# Fitting a nanobody to a strand and helix of a UPF0033 domain

An exposed strand edge offers backbone groups for hydrogen bonding, while the nonpolar side chains beside it offer a surface to shield from water. A binder at such a site has to reconcile the two while accommodating the charges around them. That is the problem posed here by the target, a bacterial UPF0033 domain-containing protein.

Target sequence: MSETNDQKNILPDAEIDLGEMGCGDLIIALMKALKLLKDGQVMKVRSLDSGAQADIPSWCRMRGHVFLAGPCGENNEYYYIKKGGCT

Starting nanobody (VHH): ELQLVESGGGLVQAGGSLTVSCAASGFPVGKNDMGWSRQAPGKERELVAAISSRGRITYADTVKGRFTISRDNAKNTLYLQMNSLKPEDTAMYYCAKYERVGTVLLHYWGQGTQVTVSG

The predicted pose of the binder on its target:
Amino acid sequence: MSETNDQKNILPDAEIDLGEMGCGDLIIALMKALKLLKDGQVMKVRSLDSGAQADIPSWCRMRGHVFLAGPCGENNEYYYIKKGGCT
Amino acid sequence: ELQLVESGGGLVQAGGSLTVSCAASGFPVGKNDMGWSRQAPGKERELVAAISSRGRITYADTVKGRFTISRDNAKNTLYLQMNSLKPEDTAMYYCAKYERVGTVLLHYWGQGTQVTVSG
């Protein structure tokens, strides 16, 4: 289910609130946001999109980023990504 | 290379004053949207004050009249002057740079500086 206890110690370098943004718009926003980070930096993402639980981990695998945790938080709305190198 | 370094935190008695500073590098503070957020133990990070590139200032209701955000473009530094401090102001204070990503904002943060208000 959730890994919230293990992930409370993750200190993000950046945070973005995508709200209800879904599907392609969500992925485009993540792509643009991660381009602004350095390799190894952590981004905390808030998403209310029901597809984010599947889409964010899959996108991280495809792009070579590290999916650290999520969904977590009181409303299962937070995700943590560590920027990896390009693939 | 973007960098934000906070300093000036410490222990202060209730009713006291403290100024925290954020030295920025890699971009001009005066031409960017900047702010301060804080995170108390067991709580989410919350906005305290923001200043836009054009100089528009916004404060959280809980700090209005007590806190003042300002910047010194020559020193490329952002400030938060905190007066009439209360124990509930105890938190790690983070400098933030806001970056547009389409229709939303990405928040970059520094490491934070601890402010502890006793009494």

All structures and effects on binding described here are computational predictions, with none measured. Residues are numbered sequentially along each chain, without an antibody numbering scheme.

The starting binder engages mainly through its CDR3 loop. Its Val101, Val104 and Leu106 gather around target Ile16, and its Glu99, Leu106 and Tyr108 rest against target Leu36 on the helix. Binder His107 and Trp109 form main-chain hydrogen bonds with target Glu15 and Asp13, respectively, and binder Glu1 makes a salt bridge with target Lys38.

Each step makes substitutions in the reference, the best binder so far, and is compared with it. The starting design is the first reference.

## Step 1: Val101Ser, Tyr108Phe

Val101Ser with Tyr108Phe is expected to reduce affinity greatly. In the reference, binder Val101 bridges target Ile16 on the strand and Ala29, Lys32 and Ala33 on the helix, while binder Tyr108 lies against target Leu36 and Leu37. The variant cannot be placed reliably, and the effect of a polar serine cannot be separated from that of losing the tyrosine hydroxyl.

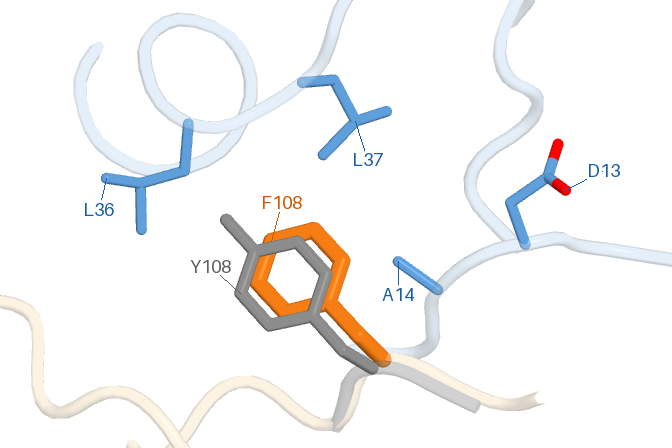
Tyr108Phe, with the old side chain in gray, the new one in orange, and target Asp13, Ala14, Leu36 and Leu37 in blue. These views use one predicted model apiece and draw its polar contacts as dashes; a bond that most other predictions lack is treated as absent in the text.

## Step 2: Glu99Phe, Val101Asn, Val104Met, Leu106Asn

With Glu99Phe, Val101Asn, Val104Met and Leu106Asn, predicted affinity is lower. Binder Leu106 normally sits among target Ala14, Ile16, Leu36 and Met43, nonpolar side chains that offer an amide no hydrogen-bond partner. That mismatch may contribute, although the variant's binding geometry is uncertain.

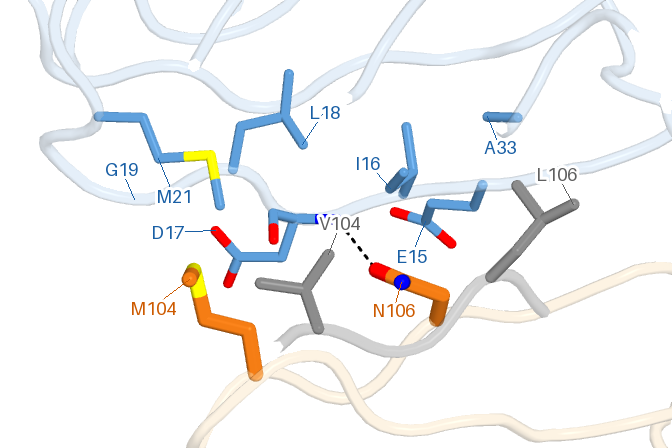
Leu106Asn and Val104Met, shown with target Glu15 through Gly19, Met21 and Ala33.

## Step 3: Val101Lys, Leu106His, His107Ala, Tyr108Arg

The combination of Val101Lys, Leu106His, His107Ala and Tyr108Arg is strongly disfavored by the calculation. Charged or polar groups replace side chains that cover target Ile16, Leu36 and Leu37. Stripping water from such groups is costly, which is a plausible explanation, but no dependable model of the complex emerges.

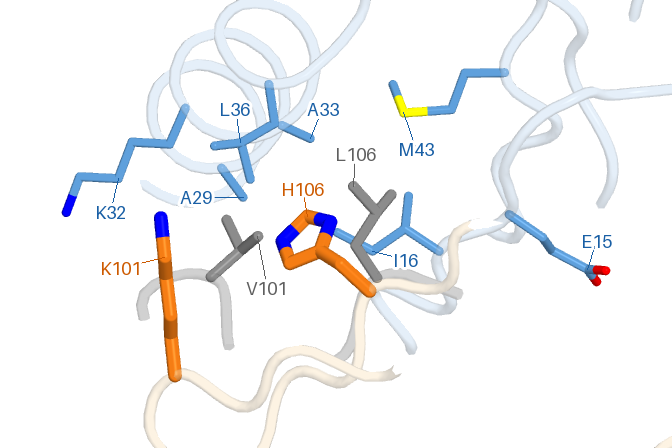
Leu106His and Val101Lys, overlaid on the reference pose, with target residues including Ile16, Lys32, Leu36 and Met43.

## Step 4: Leu106Ile

Leu106Ile leaves predicted affinity about the same. The isoleucine keeps target Ile16 and reaches Ala33, giving up Ala14, Leu36 and Met43. Elsewhere, binder Val101 loses target Ile16, binder Val104 gains target Met21, and binder Tyr108 gains target Ala14 and a hydrogen bond to the Ala33 backbone. These exchanges appear to balance, and leucine stays in the reference.

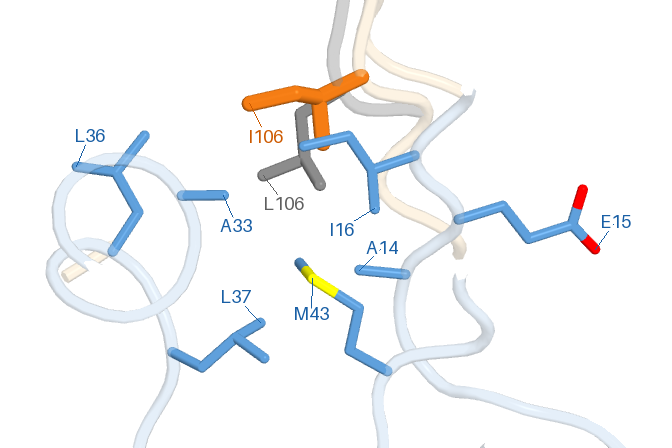
Leu106Ile, with target residues including Ala14, Ile16, Ala33, Leu36 and Met43.

## Step 5: Leu106Tyr

Leu106Tyr is expected to reduce affinity. The leucine occupies a space between the target's strand and helix, and a rigid ring tipped with a hydroxyl may be too large or too polar for it. The tyrosine's own contacts cannot be assigned with confidence.

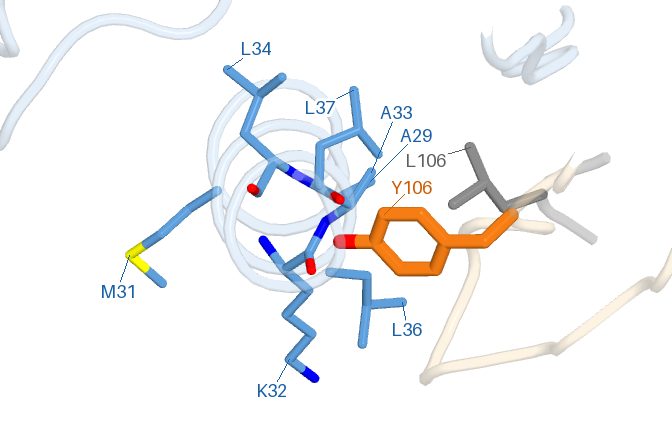
Leu106Tyr, overlaid on the reference pose, with target residues including Lys32, Ala33, Leu36 and Leu37.

## Step 6: Leu105Tyr, Leu106Val, His107Asn, Tyr108Trp

Together, Leu105Tyr, Leu106Val, His107Asn and Tyr108Trp lower predicted affinity. Binder Leu105 only grazes the target strand, whereas binder Leu106 and Tyr108 both meet target Leu36. Shrinking one of this pair and enlarging the other could spoil their fit, but the modelled complex is too uncertain to show it.

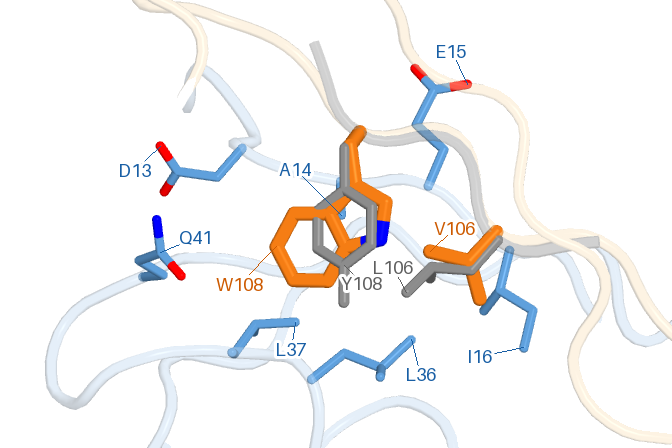
Leu106Val and Tyr108Trp, with target residues including Ile16, Leu36, Leu37 and Gln41.

## Step 7: Leu106Glu

Leu106Glu alone makes predicted affinity much lower. No reliable arrangement is found, but keeping the old one would put a carboxylate among target Ala14, Ile16, Leu36 and Met43. Alongside steps 4 and 5, this suggests that binder position 106 suits a medium-sized aliphatic side chain.

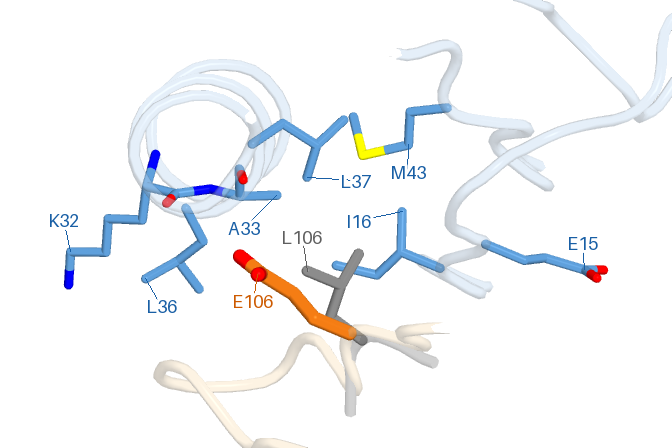
Leu106Glu, overlaid on the reference pose, with target residues including Ile16, Ala33, Leu36 and Met43.

## Step 8: Val101Asp, His107Ile

Val101Asp with His107Ile has little net effect on predicted affinity. Unlike the valine, the aspartate makes no lasting contact, and binder Glu99 and Leu106 lose target Leu36. Binder Ile107 keeps the main-chain bond to target Glu15, binder Leu105 adds one to target Asp17, and binder Tyr108 gains target Ala14. Longer strand pairing may offset the lost helix contacts. Neither substitution is kept.

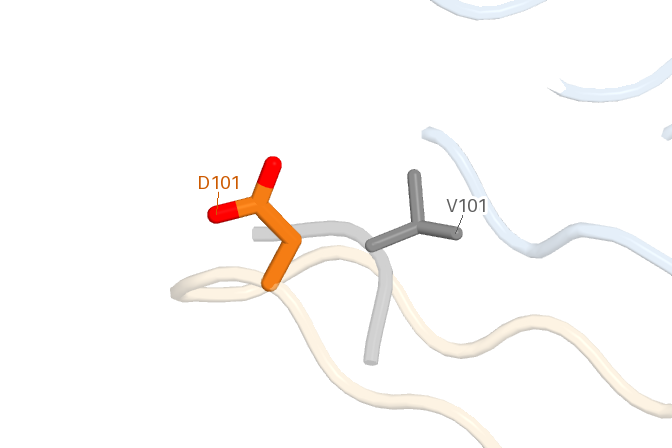
Val101Asp, with the old binder overlaid on the new pose and no target residue near enough to draw.

## Step 9: Val101Gly, Val104Leu, Leu105Tyr, Tyr108Met

Val101Gly, Val104Leu, Leu105Tyr and Tyr108Met are strongly disfavored as a group. Glycine removes a side chain that spans the target's strand and helix, and methionine replaces the ring beside target Leu36 and Leu37. Either could matter, but there is no trustworthy structure to consult.

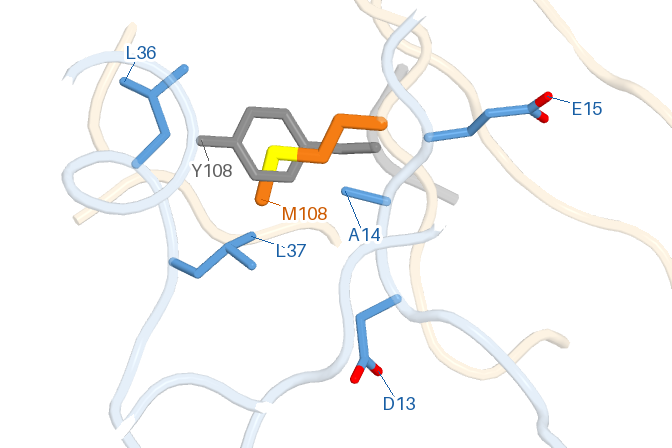
Tyr108Met, shown with target Asp13, Ala14, Glu15, Leu36 and Leu37.

## Step 10: Val101Thr, Leu105Ile, Leu106Gly, Tyr108Arg

After Val101Thr, Leu105Ile, Leu106Gly and Tyr108Arg, predicted affinity falls sharply. The binder's placement is unresolved, though glycine would presumably leave a cavity beside target Ile16, and arginine would bring charge toward target Leu36 and Leu37. The starting design remains the reference.

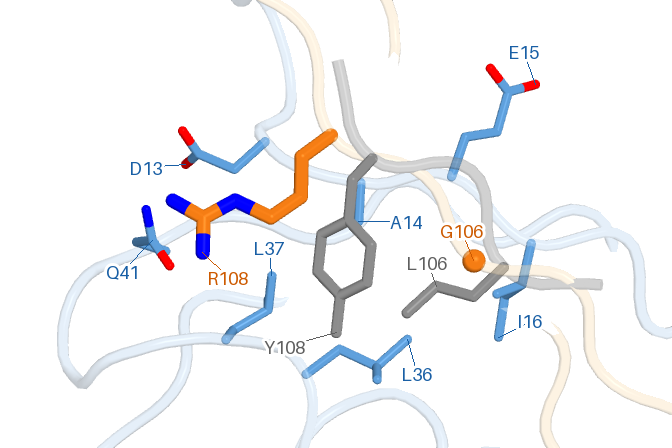
Leu106Gly and Tyr108Arg, with target residues including Ala14, Ile16, Leu36 and Leu37.

## Step 11: Val101Ile, Thr103Arg, Leu105Gln, His107Ala

Val101Ile, Thr103Arg, Leu105Gln and His107Ala are together expected to enhance affinity. Binder Ile101 keeps target Ile16 and Lys32, and binder Ala107 preserves the main-chain bond to target Glu15. Binder Arg103 loses the threonine's faint contact with target Met21, while binder Gln105 still only skims the strand. Binder Tyr94, in the framework, gains target Leu11 as binder Leu106 loses target Leu36.

Polar side chains may suit the lightly engaged positions 103 and 105, but no single substitution can be credited. All four enter the reference.

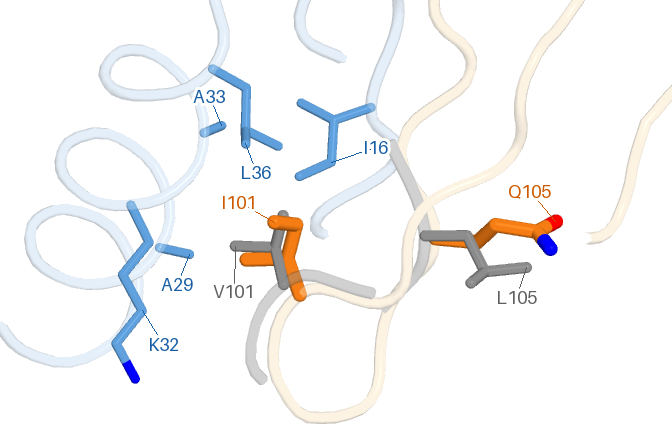
Val101Ile and Leu105Gln, shown with target Ile16, Ala29, Lys32, Ala33 and Leu36.

## Step 12: Lys31Asp, Glu99Tyr

With Lys31Asp and Glu99Tyr, predicted affinity is higher. Binder position 31, in CDR1, has no persistent target contact before or after. Binder Tyr99 meets target Leu36 as the glutamate does, and a ring is plausibly a better neighbor for leucine than a carboxylate. In the framework, binder Glu44 gains a salt bridge to target Lys44, while binder Tyr94 leaves target Leu11. Both substitutions are carried forward, with their separate effects unknown.

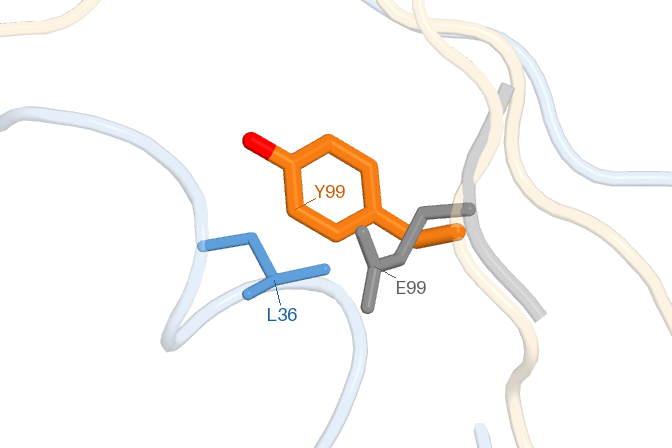
Glu99Tyr, shown with target Leu36.

## Step 13: Val104Ala

Val104Ala is favored by the calculation and joins the reference. Alanine touches target Ile16 just as valine does, so the contacts do not explain the gain. One possibility is that an unbranched side chain lets the loop settle more easily.

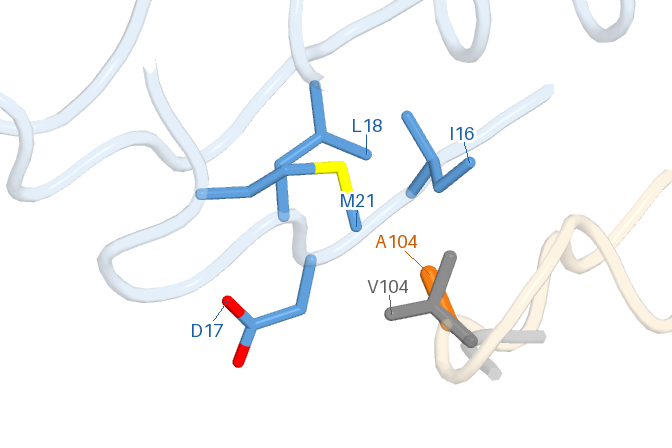
Val104Ala, shown with target Ile16, Asp17, Leu18 and Met21.

## Step 14: Tyr108Arg

Tyr108Arg is expected to reduce affinity greatly. In the current reference, binder Tyr108 lies against target Leu37 and Gln41 and hydrogen-bonds to the latter. Arginine makes only glancing contact with target Asp13, Ala14, Leu36 and Gln41. A flexible, charged chain apparently cannot replace the ring's packing and hydrogen bond.

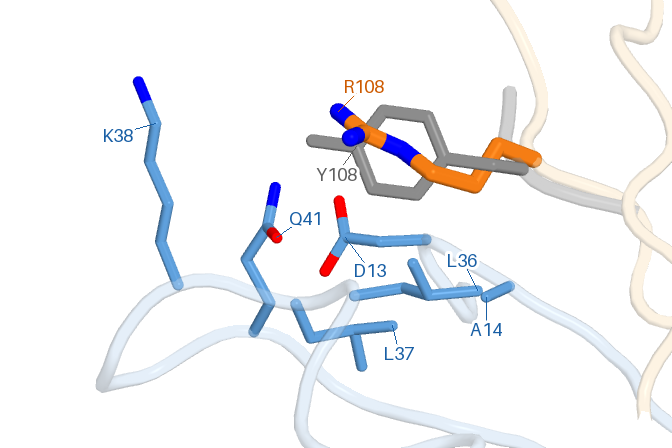
Tyr108Arg, with target residues including Asp13, Leu36, Leu37 and Gln41.

## Step 15: Arg54Gly, Tyr99Asp, Ala104Gly, Gln105Leu

For Arg54Gly, Tyr99Asp, Ala104Gly and Gln105Leu, predicted affinity is lower. Binder position 54, in CDR2, remains without steady contact. Binder Asp99 scarcely reaches target Leu36, and binder Gly104 gives up target Ile16. The salt bridge to target Lys44 also goes, as does the contact of binder Leu106 with target Ala14. A new main-chain bond between binder Leu105 and target Asp17 seems insufficient compensation.

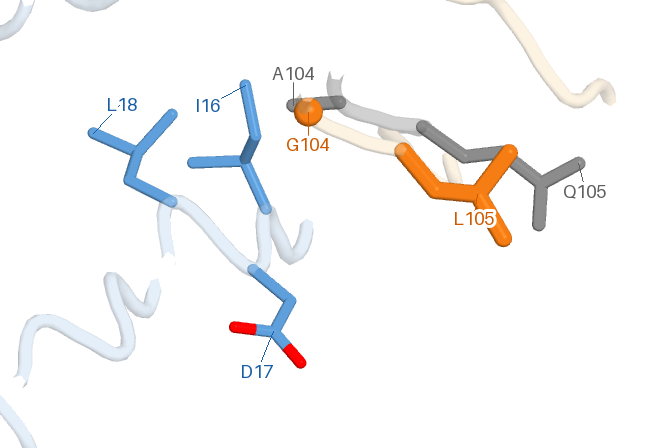
Ala104Gly and Gln105Leu, shown with target Ile16, Asp17 and Leu18.

## Step 16: Leu106His, Ala107Arg

Leu106His with Ala107Arg is strongly disfavored by the calculation. The histidine retains target Ile16 and Ala33 but loses Ala14 and Leu36, and the salt bridge to target Lys38 disappears. Binder Arg107 adds a salt bridge to target Glu15, and binder Gln105 gains a main-chain bond to target Asp17. These polar gains may be outweighed by poorer nonpolar packing, though neither substitution is tested alone.

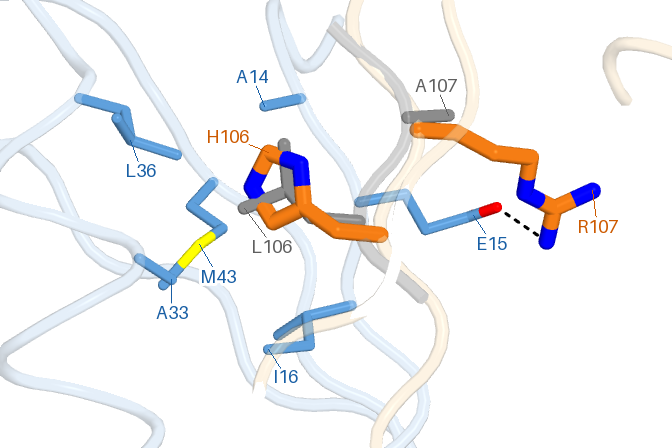
Leu106His and Ala107Arg, with target residues including Ala14, Glu15, Ile16 and Leu36.

## Step 17: Tyr99Phe, Ala104Pro, Ala107Leu, Tyr108Phe

Tyr99Phe, Ala104Pro, Ala107Leu and Tyr108Phe give much lower predicted affinity. Binder Phe99 and Leu107 preserve their predecessors' contacts, and binder Pro104 adds target Leu18 and Met21. Binder Phe108 trades target Leu37 for Asp13 and loses the hydrogen bond to target Gln41. That loss, or proline's constraint on the loop, may contribute. The reference is unchanged.

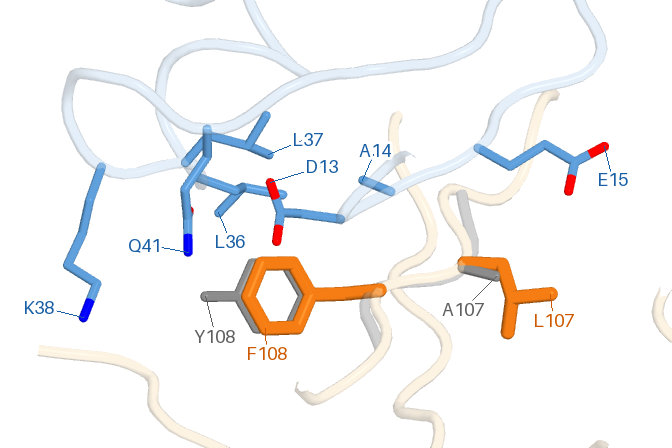
Tyr108Phe and Ala107Leu, with target residues including Asp13, Glu15, Leu37 and Gln41.

## The resulting design

The best design is the one from step 13, with predicted affinity far above that of the start and a confidently modelled interface. It carries Lys31Asp, Glu99Tyr, Val101Ile, Thr103Arg, Val104Ala, Leu105Gln and His107Ala.

Final sequence: ELQLVESGGGLVQAGGSLTVSCAASGFPVGDNDMGWSRQAPGKERELVAAISSRGRITYADTVKGRFTISRDNAKNTLYLQMNSLKPEDTAMYYCAKYYRIGRAQLAYWGQGTQVTVSG

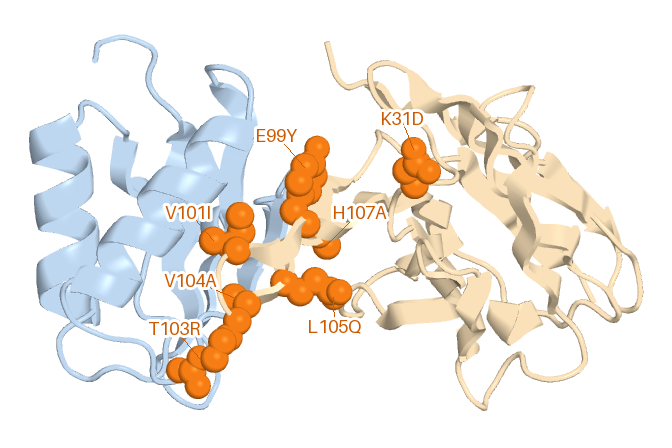
The whole final complex, with the target in pale blue, the binder in pale orange, and side chains that differ from the start as orange spheres.

## What this target wants from a binder

The predictions favor a CDR3 that pairs with the target's strand edge and covers the nonpolar surface around target Ile16 and Leu36. The clearest evidence comes from single substitutions in the binder: leucine or isoleucine at 106, alanine over valine at 104, and tyrosine over arginine at 108. Every variant lacking Tyr108 is disfavored. Binder Tyr99 and Ile101 extend the packing along the helix, though their support comes only from combined changes.

Binder positions 107 and 109 hold target Glu15 and Asp13 through the main chain, and the bond at 107 survives several different side chains. Binder positions 103 and 105 accommodate polar residues, while binder Glu1 and Glu44 pair with target Lys38 and Lys44.

The calculations argue against a charge or a bulky ring at binder position 106, against replacing Tyr108, and against counting on an extra salt bridge or hydrogen bond to improve a design that gives up nonpolar packing.